Mutating a minibinder against a TfoX/Sxy family regulator

The target is a TfoX/Sxy family transcriptional regulator of competence genes from Verrucomicrobiales.

Target sequence: MTEDAALADRVADHFTVRAVAFETLKMMGGICFMIRGKMCVGVTRNRLMVRLDPALGDAPLARPGCVPMDLTGRRMKGFFFVHAEGHAEEEDLQGWLDLALEFNPRAKSAKSSKKAR

Starting binder sequence: VTKEDLEEVLRETEGAESPEEAREAIKDLSSRHPSPRLTPIFEFLERYLGILSVDEVRFVLAAAIANFD

Computed backbone of the complex, before any changes:
Amino acid sequence: MTEDAALADRVADHFTVRAVAFETLKMMGGICFMIRGKMCVGVTRNRLMVRLDPALGDAPLARPGCVPMDLTGRRMKGFFFVHAEGHAEEEDLQGWLDLALEFNPRAKSAKSSKKAR
Amino acid sequence: VTKEDLEEVLRETEGAESPEEAREAIKDLSSRHPSPRLTPIFEFLERYLGILSVDEVRFVLAAAIANFD
């Protein structure tokens, strides 16, 4: 079992315990967990990718293993990677997943986008 | 697929406001820079643009870029 398969199983188990319906999408180099047609969390290279409320600002960075998702010099608000240190313990992983689940109903979907037609 | 390929796709979709606009931007990029390395990116986008918002697609591309370490 690869490290990503193991982490993905832990994510799926948590959603199952929470009675959350989800779908998985293969992304390039990882797995994305979709809830109600919206991206919730991802797993890539033994890192958790989380989509959190942008109103949290930088508060998630205070937790171990959490770094901003910063591409091409642009910070993606509300998006973070969580390295192994931050999800090794089940309580820590479950805390991240619950934060992402809490935000997911308010996350923008394709239907709520400016040009969703 | 290289990090630079993904970054170029991300830049080309920056101004798109709908999945259809993003698809057209990627088709235009493909016609200017035909490359077999871009085919997996186009297949990904074709599969997901009707399912995800343009912003969500860009964030998935961002995660893929981070995998190049």

All structures and effects on binding described here are computed predictions, not laboratory measurements.

1. The first mutant changes binder glutamate 17 to threonine in a loop and asparagine 67 to glutamine in helix 4. Neither original residue has assignable contacts, because the starting design cannot be placed reliably on the target. The pair is predicted to be neutral, and the start remains the running best. The mutant's placement is also uncertain.

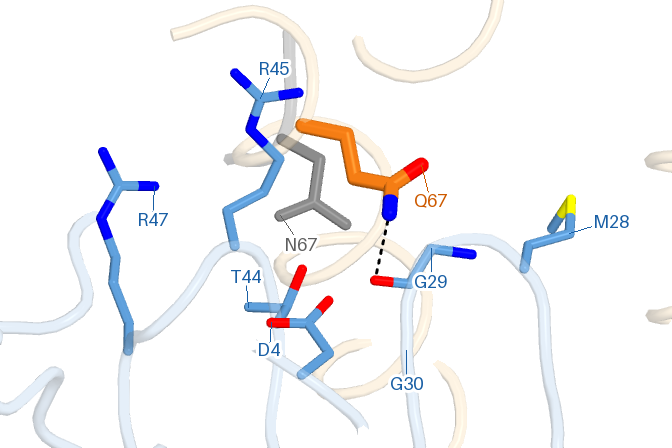
Asparagine 67 to glutamine, with the old side chain gray, the new one orange and target residues, including Met28, Thr44 and Arg45, blue. Dashes in these pictures mark polar contacts in a single prediction; a bond that most other predictions lack is treated as absent in the text.

2. Still without defined contacts, the starting design receives serine 18 to threonine in a loop and phenylalanine 59 to valine in helix 4. This mutant is predicted to bind better and becomes the running best. Val59 sits among target Met39, Met49, Met69, Met76 and Phe79, while Thr18 makes no consistent contact. A compact side chain probably fits this hydrophobic pocket more easily than a ring, although neither mutation is tested alone.

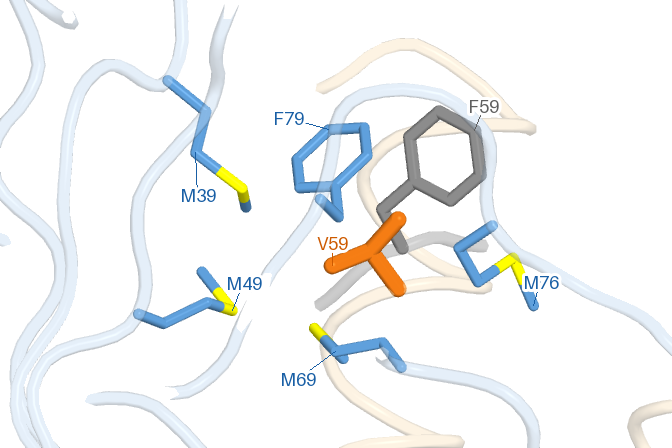
Phenylalanine 59 to valine, with target Met39, Met49, Met69, Met76 and Phe79.

3. Helix 4 receives glutamate 56 to valine and valine 59 to leucine. Glu56 lies against target Met39, hydrogen bonds to its backbone and forms a salt bridge with target Arg51; Val59 occupies the methionine-rich pocket. The modelled interaction gets much weaker, and the mutant is discarded. It has no reliable placement, which could reflect the loss of polar anchoring, crowding by the longer leucine, or both.

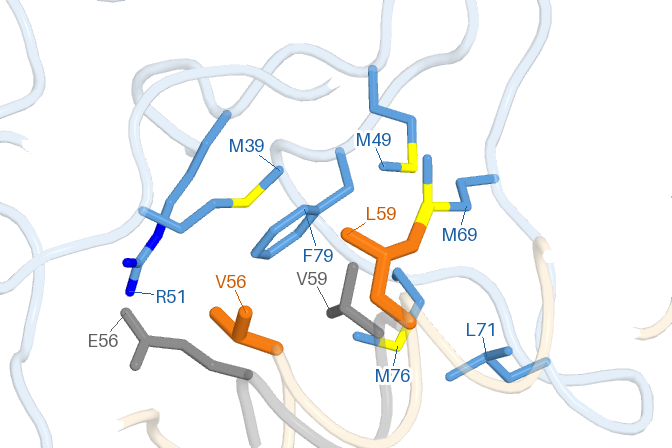
Glutamate 56 to valine and valine 59 to leucine, with target residues including Met39, Met49 and Arg51.

4. Tyrosine 48 to leucine and isoleucine 51 to arginine in helix 3 accompany alanine 66 to valine in helix 4. On the target, Tyr48 touches Leu25 and hydrogen bonds to the Lys26 backbone, Ile51 grazes the surface around Leu25 and Met34, and Ala66 meets Leu71 and Phe81. The mutant scores about level with the running best and is not kept. Binder Arg51 pairs with target Glu23, Val66 touches target Arg47 and Phe81, and Leu48 retains the Leu25 contact without the hydrogen bond. Gains and losses may cancel.

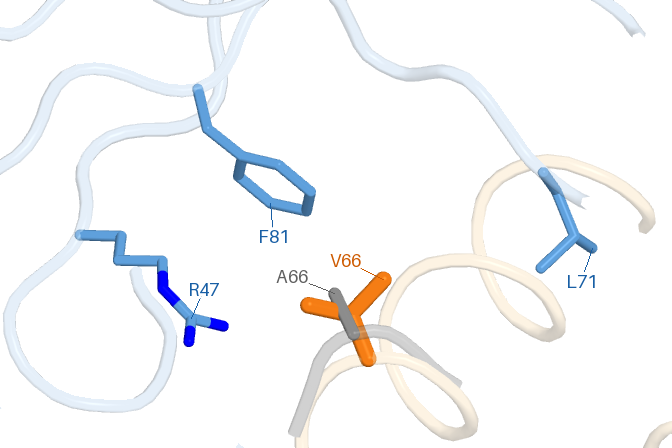
Alanine 66 to valine, with target Arg47, Leu71 and Phe81.

5. Isoleucine 51 to arginine and alanine 66 to valine are tried again, now with glutamate 7 to isoleucine in helix 1, where Glu7 only brushes target Thr72. Predicted binding is far better, and all three enter the running best. Ile7 rests against Thr72, binder Arg51 forms a salt bridge with target Glu23, and Val66 contacts target Phe81 and Arg45, making a backbone hydrogen bond to the latter. Comparison with mutant 4 suggests that adding Ile7, keeping Tyr48, or both account for the difference.

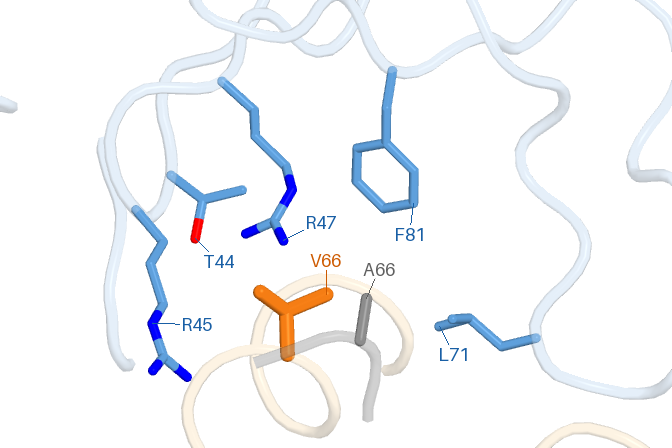
Alanine 66 to valine, with target Thr44, Arg45, Arg47, Leu71 and Phe81.

6. This mutant combines isoleucine 7 to valine and arginine 11 to leucine in helix 1 with phenylalanine 44 to tryptophan in helix 3. Ile7 and Arg11 touch target Thr72, Arg11 also bonding to its backbone, while Phe44 covers target Leu25, Lys26 and Met27. The set is expected to hurt greatly and is dropped. Val7 scarcely reaches Thr72 and Leu11 loses the hydrogen bond; Trp44 bonds to the Lys26 backbone but leaves Leu25. Either region could be responsible.

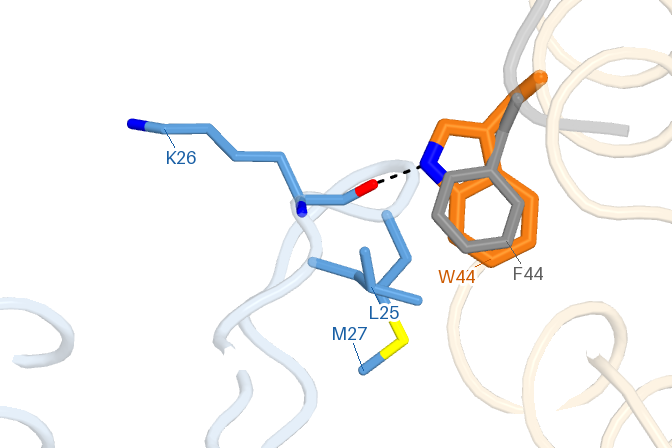
Phenylalanine 44 to tryptophan, with target Leu25, Lys26 and Met27.

7. Alanine 63 to phenylalanine alters a helix 4 residue that touches target Met27 and Met49. The mutation is predicted to be beneficial and joins the running best. The ring keeps both contacts and also reaches target Met28, Gly30, Gly42, Thr44 and Phe81. It probably fills a hollow, partly lined by glycines, that alanine leaves largely empty.

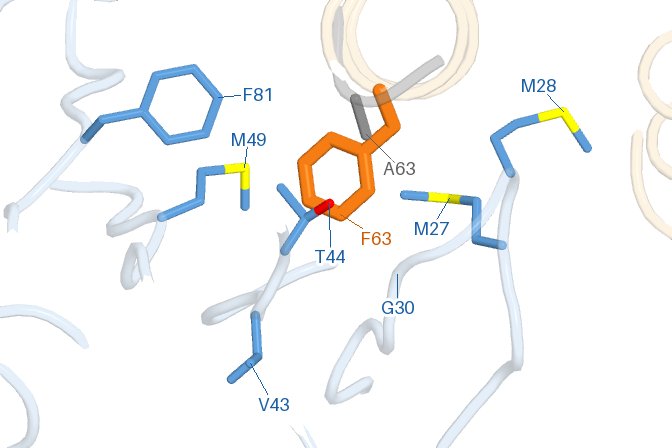
Alanine 63 to phenylalanine, with target residues including Met27, Gly30, Thr44, Met49 and Phe81.

8. In helix 1, isoleucine 7 to asparagine replaces a side chain resting on target Thr72. The mutant scores below the running best, so Ile7 stays. Asn7 makes only glancing contact with target Leu71 and Thr72, suggesting that a small polar amide covers this surface less well than a hydrocarbon chain.

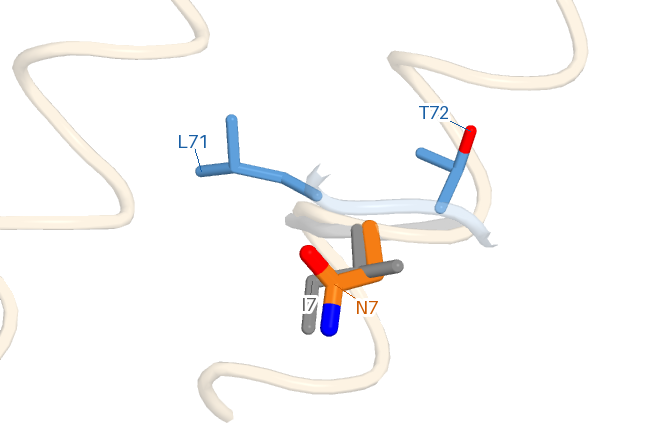
Isoleucine 7 to asparagine, with target Leu71 and Thr72.

9. Glutamate 14 to leucine in helix 1 comes with isoleucine 41 to alanine and arginine 51 to tryptophan in helix 3. Glu14 hydrogen bonds to target Thr72 and pairs with target Arg74, Ile41 touches target Met28, and binder Arg51 pairs with target Glu23. The mutant is predicted to bind far worse and is set aside. Leu14 still touches Arg74 and Ala41 still touches Met28, but Trp51 hardly meets the target. Losing the salt bridges is a plausible cause, though the mutations cannot be separated.

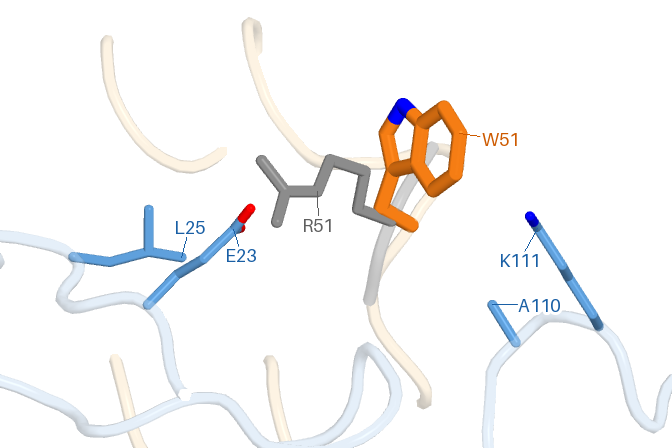
Arginine 51 to tryptophan, with target Glu23, Leu25, Ala110 and Lys111.

10. The binder next receives arginine 51 to phenylalanine, leucine 52 to tyrosine and phenylalanine 63 to tyrosine. Arg51 pairs with target Glu23, loop residue Leu52 skims target Met34, Met39 and Ala110, and Phe63 fills its hollow. The modelled interaction becomes far weaker, and nothing is carried forward. Phe51 loses the salt bridge, Tyr52 lies against Met39, and Tyr63 hydrogen bonds to the backbones of target Ile31 and Val43 while leaving Gly42, Met49 and Phe81. The new bonds apparently fail to offset the lost packing and charge pairing.

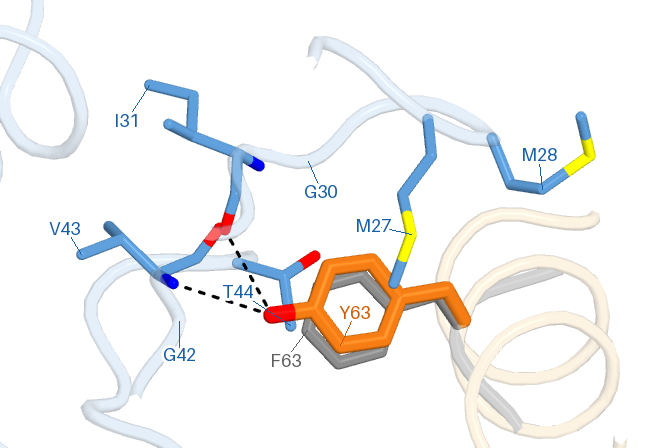
Phenylalanine 63 to tyrosine, with target residues including Met27, Ile31, Val43 and Thr44.

11. Arginine 51 to leucine and phenylalanine 63 to methionine replace the binder's partner for target Glu23 and its ring in the hollow. Together they are predicted to be strongly deleterious, leaving the running best unchanged. Leu51 makes little contact, and Met63 reaches only target Met27, Gly30 and Thr44. A missing salt bridge and an incompletely filled hollow may both contribute.

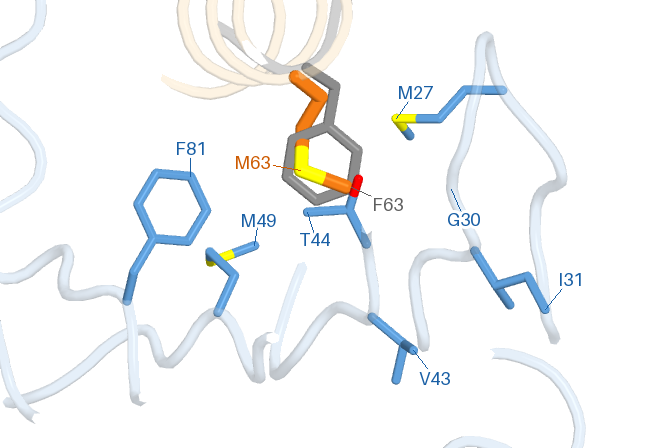
Phenylalanine 63 to methionine, with target residues including Met27, Gly30, Thr44 and Phe81.

12. Isoleucine 7 to methionine revisits the helix 1 contact with target Thr72. The change is predicted to be neutral, and Ile7 is retained. Met7 lies against the same threonine. Given the result with asparagine, this position seems to favor a nonpolar side chain of sufficient size without demanding one shape.

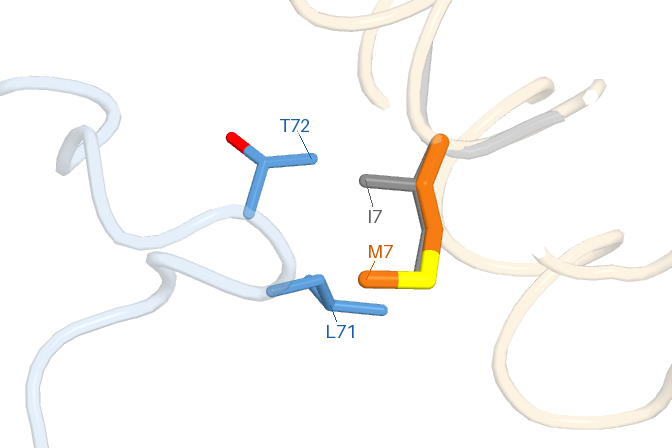
Isoleucine 7 to methionine, with target Leu71 and Thr72.

13. Binder arginine 51 to lysine, valine 59 to tryptophan and phenylalanine 63 to methionine alter the contacts with target Glu23, the methionine-rich pocket and the neighboring hollow, respectively. The mutant scores far below the running best and is rejected. Despite its positive charge, Lys51 does not keep the salt bridge. Trp59 extends to target Cys40, Val41 and Arg51 but leaves Met69, while Met63 misses target Gly42 and Phe81. Any of these shifts could contribute.

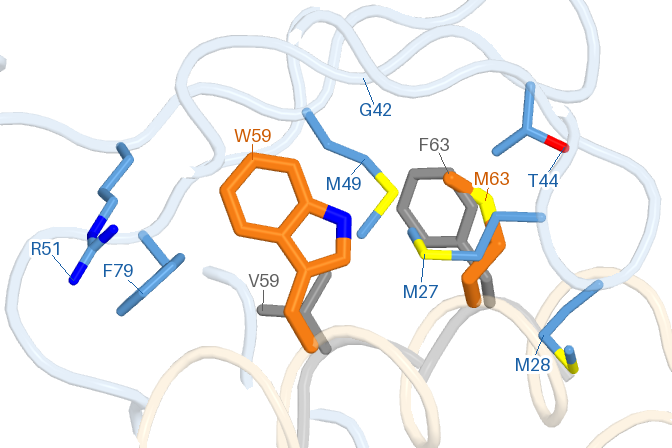
Valine 59 to tryptophan and phenylalanine 63 to methionine, with target residues including Met27, Met49 and Phe79.

14. Leucine 52 to arginine is paired with glutamate 56 to lysine. Leu52 lies loosely near target Met34, Met39 and Ala110, whereas Glu56 engages the Met39 backbone and target Arg51. Predicted binding is far worse, and neither mutation is kept. The binder can no longer be placed with confidence. Repulsion between Lys56 and target Arg51 is a reasonable explanation, and mutant 3 also lacks both Glu56 and a reliable placement, but neither mutant isolates this position.

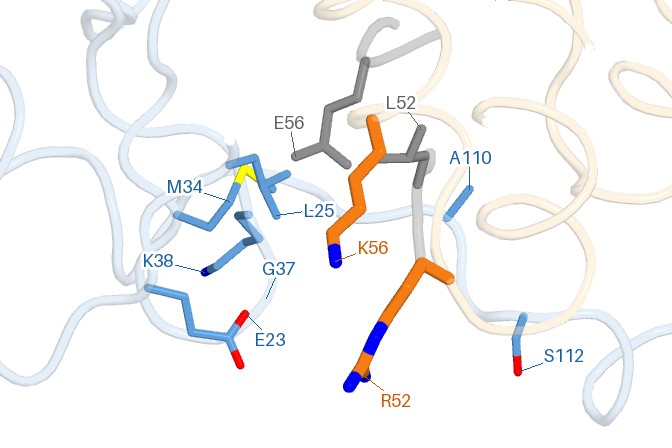
Leucine 52 to arginine and glutamate 56 to lysine, with target residues including Met34, Gly37 and Lys38.

15. Helix 1 receives leucine 10 to glutamine and arginine 11 to threonine. Both original residues touch target Thr72, and Arg11 hydrogen bonds to its backbone. The pair is expected to hurt substantially and is discarded. Gln10 and Thr11 only graze this target loop, and the hydrogen bond disappears. The helix probably relies on nonpolar bulk and side chain length to hold the loop.

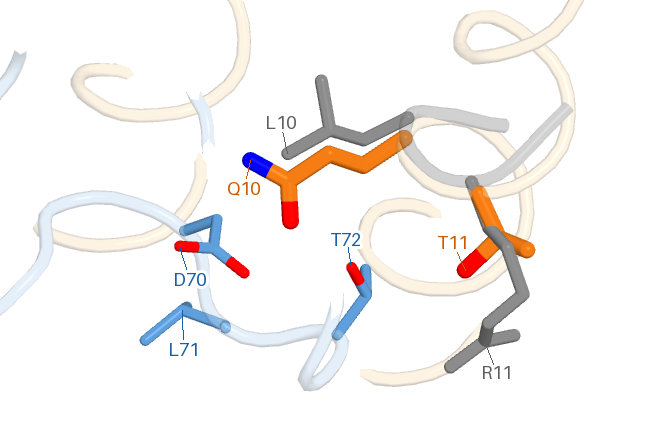
Leucine 10 to glutamine and arginine 11 to threonine, with target Asp70, Leu71 and Thr72.

16. Valine 59 to tryptophan is now made alone, where Val59 contacts target Met39, Met49, Met69 and Phe79. The modelled interaction gets much weaker, so valine remains. Trp59 again reaches target Cys40, Val41 and Arg51, but binder Phe63 loses target Met28 and Phe81, and binder Ile41 also loses Met28. The bulky indole probably displaces neighboring parts of the interface, so broader contact at one position need not improve the overall fit.

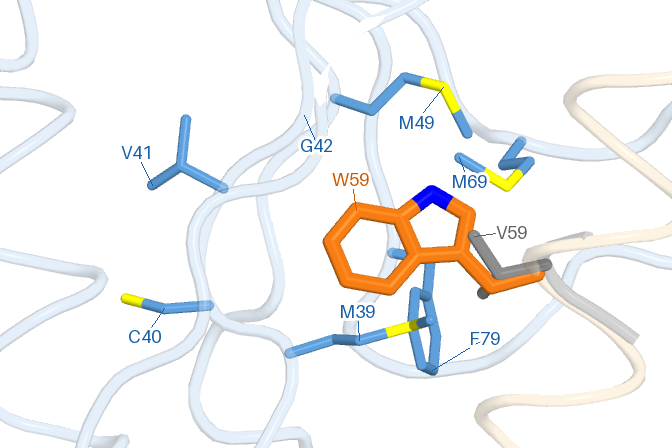
Valine 59 to tryptophan, with target residues including Met39, Cys40, Val41, Met49 and Phe79.

17. Helix 4 receives phenylalanine 63 to isoleucine and isoleucine 65 to lysine. Phe63 spans the hollow, and Ile65 touches target Leu71. This mutant is predicted to bind far worse and is not adopted. Ile63 contacts only target Met27 and Thr44. Lys65 gains a salt bridge and a hydrogen bond with target Asp70, but helix 1 loses contacts with target Thr72 and Arg74. The new charge pair seems insufficient to compensate.

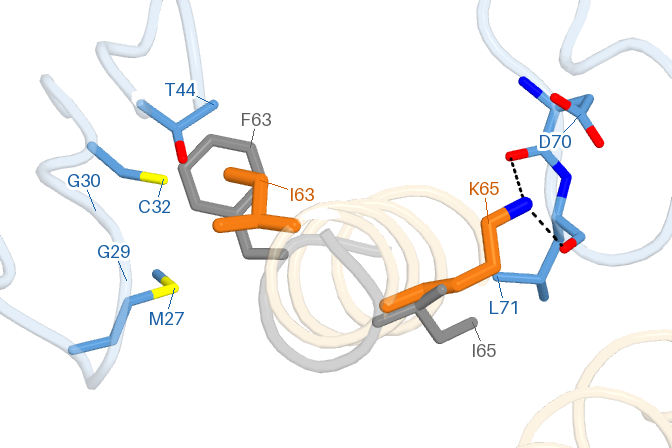
Phenylalanine 63 to isoleucine and isoleucine 65 to lysine, with target residues including Met27, Thr44, Asp70 and Leu71.

The best design overall is mutant 7, which has a confidently modelled interface and is predicted to bind far better than the start. It differs from the start by Ile7, Thr18, Arg51, Val59, Phe63 and Val66.

Final binder sequence: VTKEDLIEVLRETEGAETPEEAREAIKDLSSRHPSPRLTPIFEFLERYLGRLSVDEVRVVLAFAIVNFD

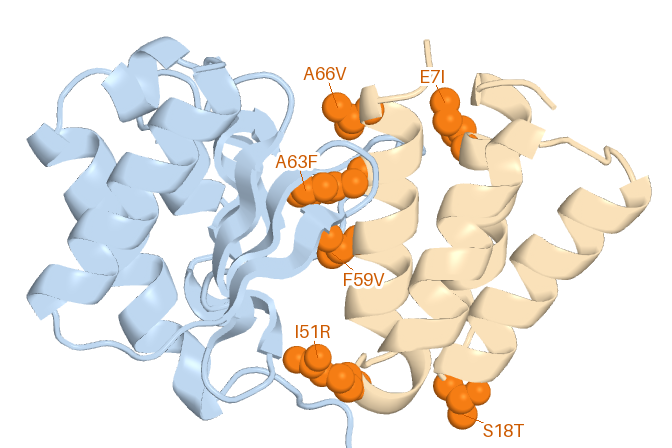
The final complex, with the target pale blue, the binder pale orange and side chains that differ from the start as orange spheres.

The predictions favor a binder whose helix 4 matches the target's methionine-rich surface in shape as well as hydrophobicity. Single mutations give the clearest guidance: compact valine at position 59, where tryptophan should be avoided, and phenylalanine rather than alanine at 63. Tyrosine, methionine and isoleucine at 63 each appear only alongside other mutations, always in designs predicted to bind far worse. In helix 1, position 7 favors isoleucine or methionine over asparagine against target Thr72.

Combined mutations suggest, less directly, what to preserve around this core. Binder Glu56, Arg51 and Glu14 complement target Arg51, Glu23 and Arg74, respectively, and removing or reversing these charges is best avoided. Binder Leu10 and Arg11 hold the target's Thr72 loop, Phe44 and Tyr48 cover the strand around target Leu25, and Val66 meets target Arg45 and Phe81. The predictions do not favor extra bulk or new polar bonds when these come at the expense of the existing packing and charge pairs.